# Side-chain swaps in a minibinder against a BLUF domain-containing protein

The binder covered a surface of the target, a BLUF domain-containing protein, where a group of strands lay beside a helix. Nonpolar side chains from both formed a patch, bordered by serines, asparagines and lysines. The binder, 68 residues long, laid two helices across this surface.

Target sequence: MPHTLCYVSSAKSSLTDLDIDHLFRVNKRNNTKYGISGILVYNYGNFLQILEGDKQTIYFLFEKISQDSRHNNIIKLIDASTDEHIFEGYDSGFVIVENSKKLNQLKKYLDWVKEAELNTVDKIINIVENFIVKK

Starting binder sequence: SRIEERIRRLQAAAKDFDTQILKKIDEIEEVDKGDKEGKKKKNEQLRQLFNMWFKTNAGIDKLEEQLQ

This is the structural model for those sequences.
């Protein structure tokens, strides 16, 4: 069944840039390997991740993510069956968003998706937009 | 210890922000589509809740490093 899971979490303050980069590479590799589309946003020391795909596969990946010691304070914001995959056509299908250029590109993509007026995706888009806004 | 007590208080605050974030997301979904100002106000509130949650978590991490 098509499914979407969205969570936010905090990176451990002790992580180096190399630790964060390794996390990005492993996350993208695993999600791509298992046919999961979505995004991983790293902004101001915090993660937001969206996983789109098979429900059982997402739960398997989320269990591993939840046990990863490189972040904590995980909040699952969405865990629902969905007919729409927002990010399947975005870039390579799963995208790491970790700098201001990629954040701006994501904002433009989300604006474009909103023009399609798919009510079922408004919740996901609102969460992402409010997570990435400048403080 | 004093540091451990401060950590527990921040952890309780973070859990309270978890609840408020989830509730605010639900409130935004319930706003009438024609009520653009209501939706804008609630989105601003959600952003502020994320910011407070981020700050609380950063504070917890900093204090936990002091225990080591």
């Amino acid at each position: 069944m098509p499914h979407t899971l969205c969570y936010v979490s905090s990176a451990k303050s002790s992580l180096t840039d190399l630790d964060i980069d390794h996390l990005f590479r492993v996350n993208k590799r695993n999600n791509t390997k298992y046919g999961i589309s979505g995004i991983l946003v790293y902004n101001y020391g915090n993660f937001l991740q969206i996983l789109e795909g098979d429900k059982q596969t997402i739960y398997f990946l989320f269990e591993k993510i939840s046990q990863d010691s490189r972040h904590n304070n995980i909040i699952k914001l969405i865990d629902a069956s969905t007919d729409e995959h927002i990010f399947e056509g975005y870039d390579s299908g799963f995208v790491i968003v970790e700098n201001s250029k990629k954040l701006n590109q994501l904002k433009k993509y989300l604006d474009w998706v909103k023009e399609a007026e798919l009510n079922t995706v408004d919740k996901i888009i609102n969460i992402v937009e409010n997570f990435i806004v400048k403080k | 210890s004093r540091i451990e007590e401060r950590i527990r208080r921040l952890q309780a605050a973070a859990k309270d922000f978890d609840t408020q974030i989830l509730k605010k997301i639900d409130e935004i979904e319930e706003v009438d589509k024609g009520d653009k100002e209501g939706k804008k106000k609630k989105n601003e509130q959600l952003r502020q809740l994320f910011n407070m949650w981020f700050k609380t978590n950063a504070g917890i991490d900093k204090l936990e490093e002091q225990l080591q």

All structures and effects on binding described here were computed, and none was measured. Each mutant was made from the best design so far, the incumbent, and compared with it. Swaps were carried forward only when their mutant became the incumbent.

## F50Q

Phe50, on the binder's second helix, lay against target Val8, Leu77, Asn130 and Phe131. Replacing it with glutamine was predicted to weaken binding greatly. The mutant could not be placed on the target with confidence. A polar amide was probably a poor substitute for an aromatic ring among these mostly nonpolar neighbours.

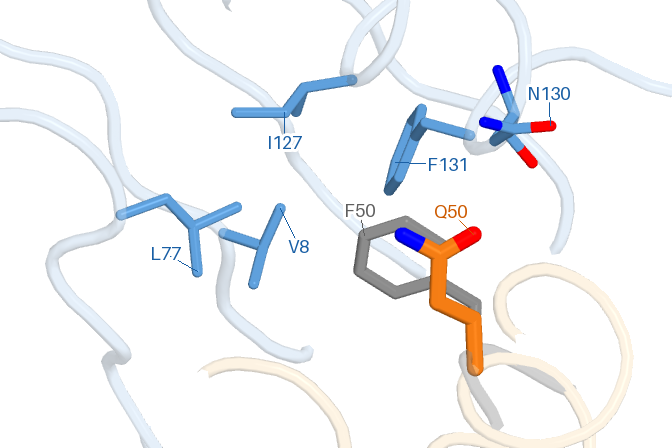
F50Q is overlaid on the incumbent's pose, with the old side chain gray, the new one orange, and target Val8, Leu77, Asn130 and Phe131 blue. Here and below, any dashes link polar atoms that lie close in one sampled model; only those that persist from model to model count as bonds in the text.

## I21V+R47H

Binder Ile21, on the first helix, only grazed target Ile75 and Leu77, while Arg47, on the second, hydrogen-bonded to target Asn130 and leaned on Val133. Valine and histidine in their places were predicted to diminish binding sharply. No reliable bound arrangement emerged. Histidine may have lacked arginine's reach, although the two swaps were not separated.

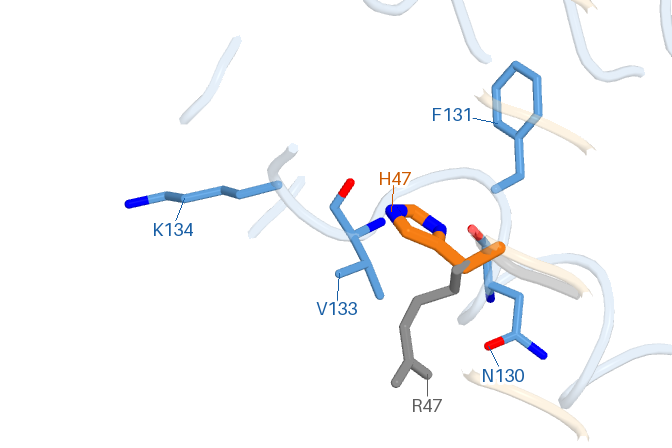
R47H is superimposed on the incumbent's pose near target Asn130 and Val133.

## L46Q

Leu46, on the binder's second helix, rested against target Asn130. Glutamine here was predicted to weaken binding severely, and the binder's position became uncertain. Although an amide can in principle pair with asparagine, this site apparently depended on leucine's nonpolar surface or shape.

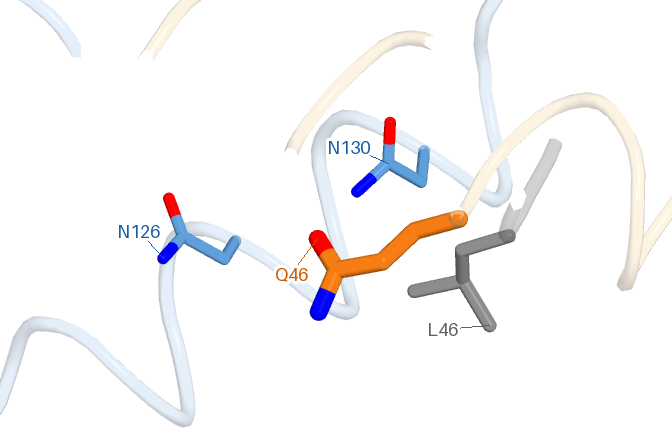
L46Q is laid onto the incumbent's pose beside target Asn126 and Asn130.

## N57K

Farther along the second helix, binder Asn57 formed hydrogen bonds with target Ser10 and Asn73. A swap to lysine was predicted to diminish binding. Lysine still touched both residues but bonded only to Asn73. Asparagine can both donate and accept hydrogen bonds, whereas lysine's amino group only donates, which may explain the lost bond.

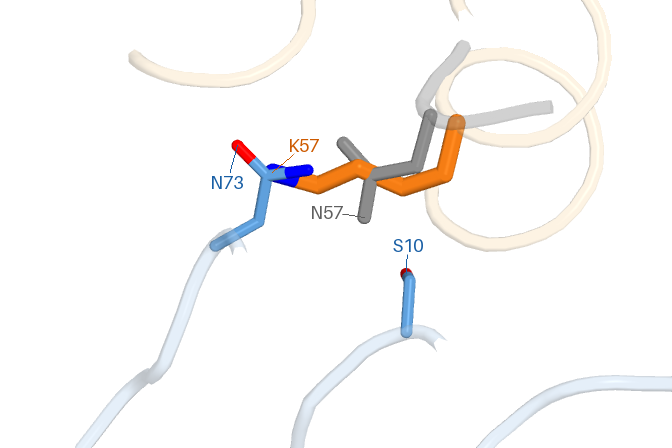
N57K is shown with target Ser10 and Asn73.

## D26Y+F50H

Tyrosine replaced binder Asp26, a first-helix residue with no stable target partner, and histidine replaced Phe50 on the nonpolar patch. A large loss of binding was predicted, with no dependable placement of the binder. As with glutamine, a more polar residue at position 50 was the likely cause, though the tyrosine could have contributed.

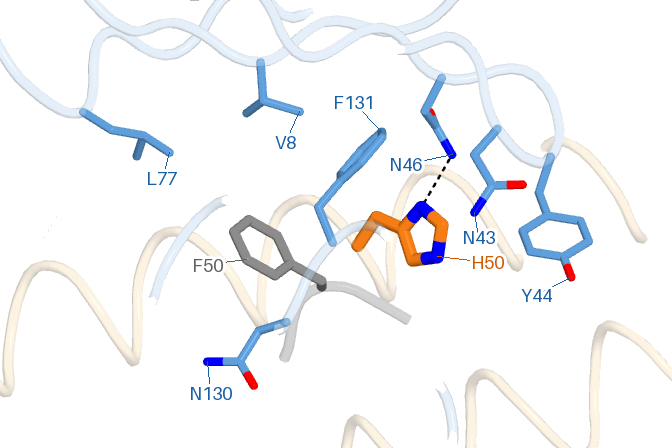
F50H appears among target Val8, Leu77, Asn130 and Phe131.

## E29D+N43D

Glu29, on the binder's first helix, touched target Lys123, and Asn43, on its second, hydrogen-bonded to target Asn130. Changing both to aspartate was predicted to boost binding, and this mutant became the incumbent.

Both aspartates kept their predecessors' contacts. Elsewhere, binder Asp26 gained a salt bridge to target Lys123 and binder Ile28 met target Asn126, while binder Phe50 lost touch with target Leu77. The pair may have seated the binder better along the target helix, but neither swap could be credited alone.

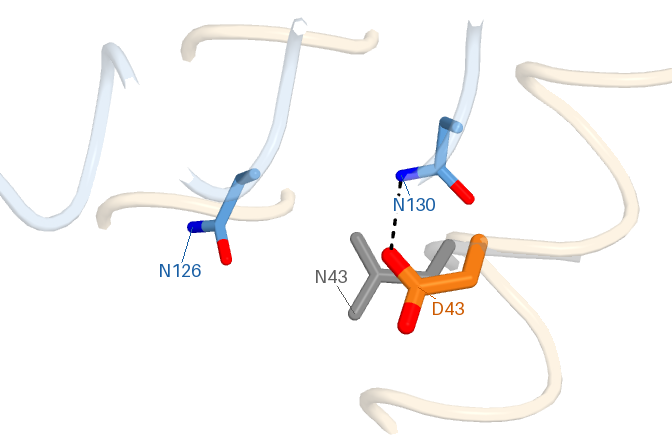
N43D is shown beside target Asn126 and Asn130.

## L22F+D61Q

Binder Leu22, on the first helix, sat against target Ile75 and Leu77, and Asp61, on the second, hydrogen-bonded to the backbone and side chain of target Ser13. Swapping them for phenylalanine and glutamine was predicted to weaken binding greatly. The modelled complex was unreliable. Crowding by the ring and loss of a charged hydrogen-bond acceptor were both plausible causes.

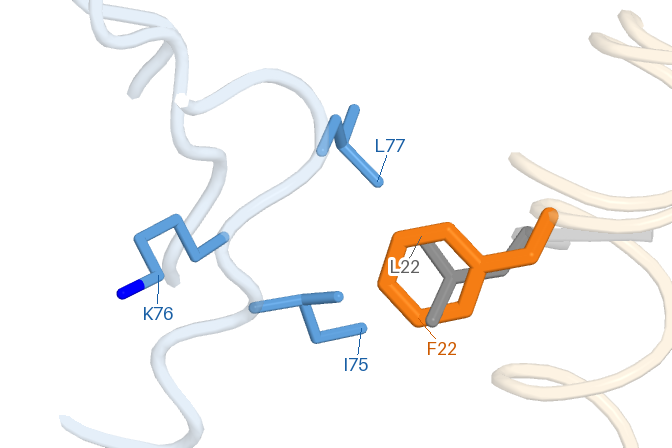
L22F is drawn with target Ile75, Lys76 and Leu77.

## I28N+R47Y

Asparagine replaced binder Ile28, which touched target Asn126, and tyrosine replaced binder Arg47, the partner of target Asn130 and Val133. Together they were predicted to diminish binding steeply, leaving no well-defined complex. A rigid ring may have been unable to mimic the flexible, charged arginine, but lost isoleucine packing could also have mattered.

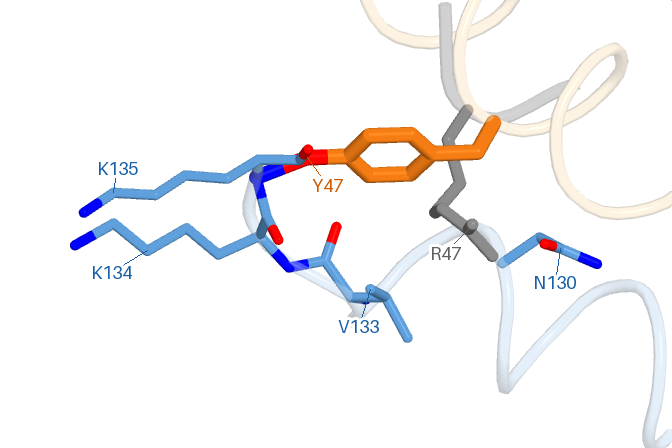
R47Y appears with target Asn130, Val133, Lys134 and Lys135.

## D18I+R47S

Binder Asp18, on the first helix against target Ile75, became isoleucine, while Arg47, bonded to target Asn130, became serine. This mutant was predicted to weaken binding greatly. Ile18 still met Ile75, but Ser47 scarcely reached target Asn130 and Val133. Binder Leu22 and Trp53 both lost Ile75, and Trp53 also lost target Asn73. Serine was probably too short, although removing the charge at position 18 may have added to the cost.

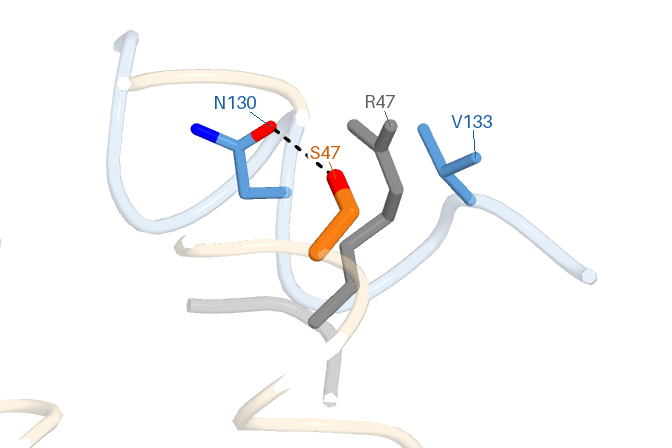
R47S is shown facing target Asn130 and Val133.

## I25F+D29E

Ile25, on the binder's first helix, nestled among target Leu77, Lys123 and Ile127, and binder Asp29 touched Lys123. Phenylalanine and glutamate at these positions were predicted to diminish binding severely. No trustworthy placement was found. Because the starting design had accommodated Glu29, the bulky ring was the likelier cause.

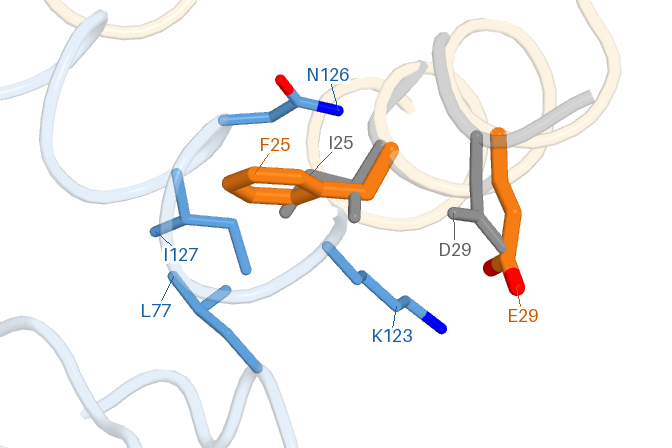
I25F+D29E is overlaid on the incumbent's pose with target Leu77, Lys123, Asn126 and Ile127.

## N51D

Asn51, on the binder's second helix, lay against target Lys135. Aspartate in its place was predicted to strengthen binding, and the swap joined E29D+N43D in the incumbent. Asp51 made no persistent contact in this model, so contacts did not explain the gain. Longer-range attraction to the lysine was one possibility.

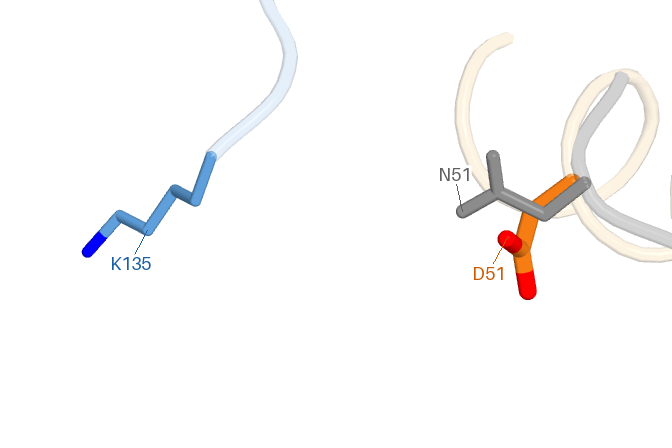
N51D is drawn with target Lys135.

## L46F

Binder Leu46, still resting on target Asn130, was enlarged to phenylalanine. The swap was predicted to weaken binding sharply. The ring additionally reached target Ile127, and binder Asp43 bonded to target Asn126. However, target Lys123 traded its salt bridge from binder Asp26 to Asp29, and distant binder Asp-free position 57 lost its hydrogen bond to target Ser10. The extra bulk may have shifted the whole binder, showing why new contacts need not mean a better fit.

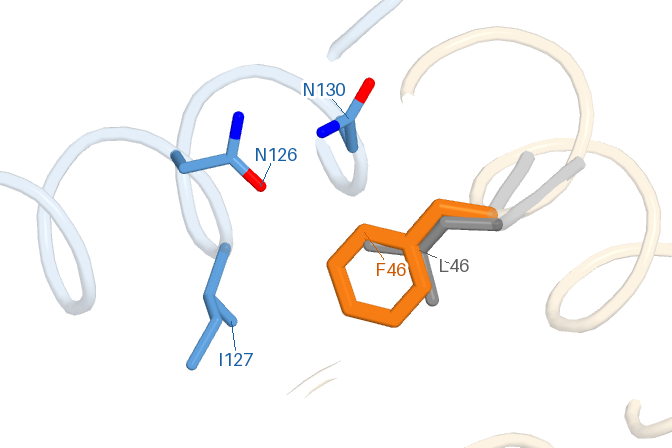
L46F appears beside target Asn126, Ile127 and Asn130.

## D29Y+K33S

Binder Asp29 touched target Lys123, and Lys33, in the binder's loop, formed a salt bridge with target Asp122. Tyrosine and serine in their places were predicted to diminish binding. Tyr29 still lay against Lys123, but Ser33 had no lasting partner. Losing either charge could have spoiled the electrostatic match with the target helix.

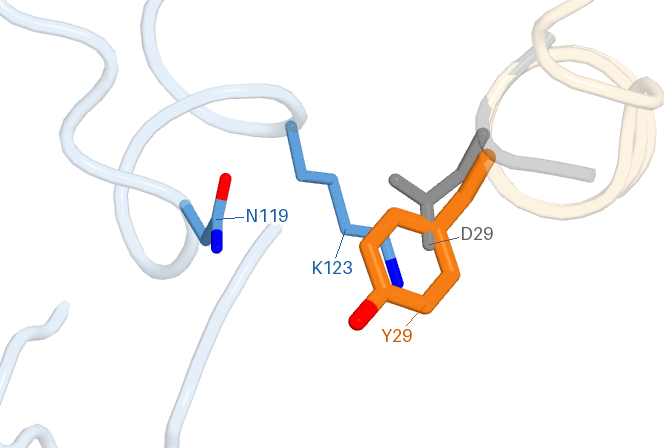
D29Y is shown with target Asn119 and Lys123.

## D29E+W53Y

Binder Asp29, beside target Lys123, became glutamate, and Trp53, which spanned target Val8, Ser9, Asn73 and Ile75 from the second helix, became tyrosine. Predicted binding was essentially unchanged, so the incumbent stayed.

Glu29 and Tyr53 hydrogen-bonded to the backbones of Lys123 and Asn73, respectively. The smaller ring gave up Val8 and Ser9, while binder Phe54 picked up Val8 and binder Phe50 regained target Leu77. Gains and losses may have cancelled.

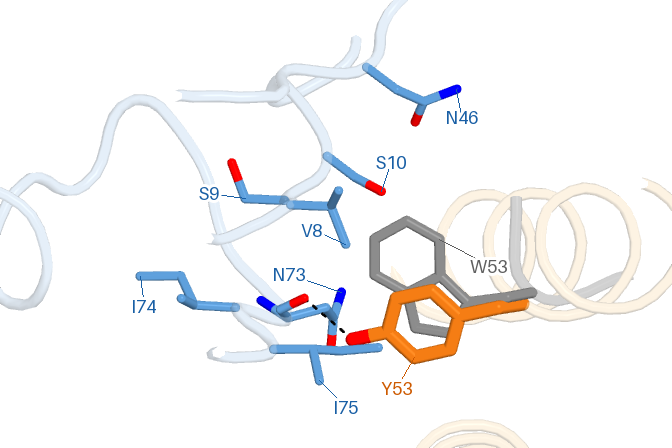
W53Y is drawn among target Val8, Ser9, Asn73 and Ile75.

## E65D

Near the end of the second helix, binder Glu65 hydrogen-bonded to target Ser13. Shortening it to aspartate left predicted binding about the same, and the swap was not kept. Asp65 only brushed the serine, suggesting that this peripheral bond contributed little.

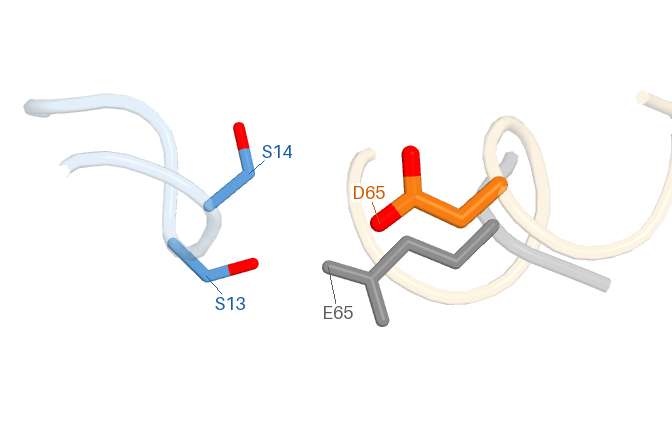
E65D appears near target Ser13 and Ser14.

## D18E+N57D

Binder Asp18, against target Ile75, became glutamate, and binder Asn57, bonded to target Ser10 and Asn73, became aspartate. The pair was predicted to boost binding and entered the incumbent.

Glu18 stayed on Ile75, while Asp57 kept both hydrogen bonds and added one to the backbone of Asn73. Binder Phe50 gained target Leu77, and Phe54 gained target Val8 and Ser9, although binder Leu22 lost Ile75 and Trp53 lost Val8. A carboxylate at position 57 plausibly suited the nearby hydrogen-bond donors, consistent with the lysine result, but its share was not isolated.

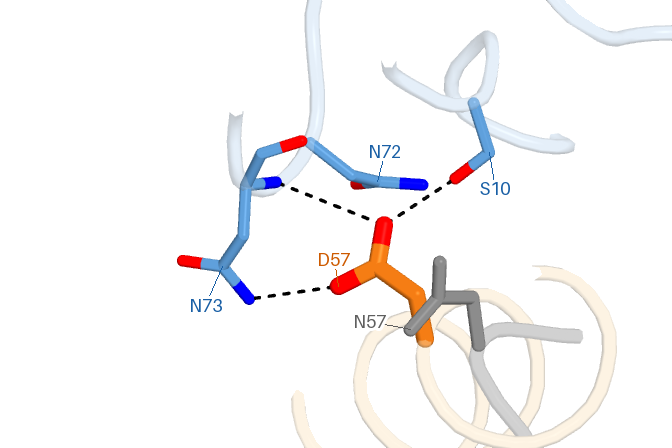
N57D is shown with target Ser10, Asn72 and Asn73.

## D43Q+D57N

Amides replaced two binder aspartates: Asp43, bonded to target Asn130, and Asp57, bonded to target Ser10 and Asn73. These swaps were predicted to weaken binding greatly. Gln43 switched to target Asn126, Asn57 kept its bond to Ser10 but lost those to Asn73, and binder Phe54 slipped off target Val8 and Ser9. Either short carboxylate, or both, may have helped hold the second helix in register.

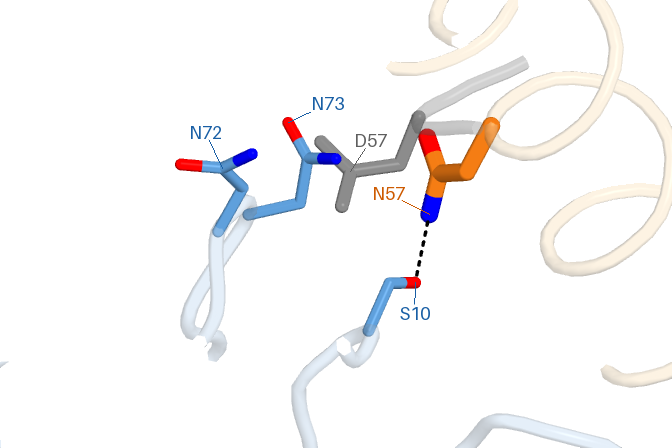
D57N is drawn beside target Ser10, Asn72 and Asn73.

## E18N

Binder Glu18, lying on target Ile75, was changed to asparagine. This single swap was predicted to diminish binding sharply. Asn18 still touched Ile75, so the contacts offered no explanation. Since the similarly sized aspartate had served earlier, loss of negative charge was a possible cause.

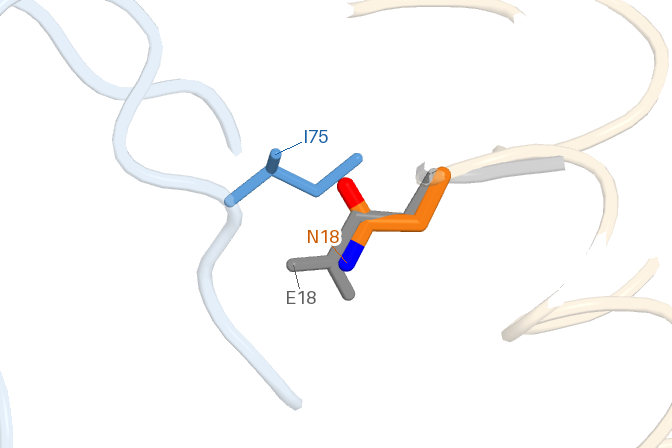
E18N is shown against target Ile75.

## The final design: D18E+E29D+N43D+N51D+N57D

The best design overall was the incumbent established by D18E+N57D. Its accumulated swaps were predicted to strengthen binding greatly over the start, and its interface was modelled with confidence. In that model, binder Asp51 formed a salt bridge with target Lys135, as did binder Asp61 with target Lys12.

Final binder sequence: SRIEERIRRLQAAAKDFETQILKKIDEIDEVDKGDKEGKKKKDEQLRQLFDMWFKTDAGIDKLEEQLQ

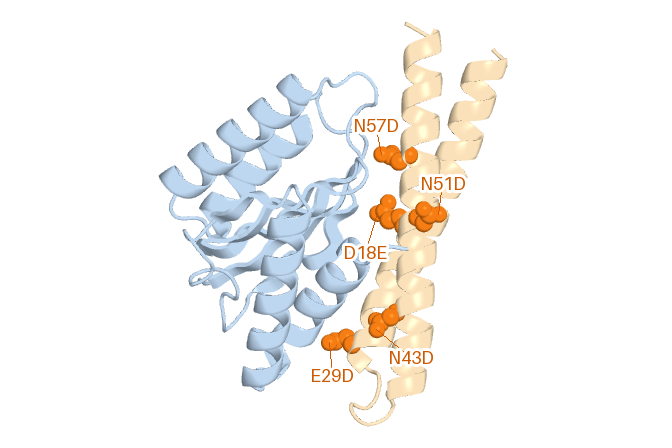
The final complex shows the target in pale blue and the binder in pale orange, with side chains that differ from the start as orange spheres.

## What this target wants from a binder

The predictions favored a closely fitted nonpolar centre, with binder Phe50 on the target's nonpolar patch and a medium-sized aliphatic residue, Leu46, beside it. Paired swaps also argued, less directly, for keeping binder Leu22, Ile25 and the long Arg47. Binder Trp53 and Phe54 extended the aromatic surface, and tyrosine was tolerated at 53 alongside D29E.

Around that centre, the predictions favored acidic binder residues: glutamate at 18, aspartate at 51 and, on evidence from pairs, aspartates at 29, 43 and 57, facing target Lys123, Asn130 and the Ser10–Asn73 site, respectively. They disfavored polar residues at binder positions 46 and 50, a bulky ring at 46 and possibly at 22 and 25, lysine at 57, and a neutral amide at 18.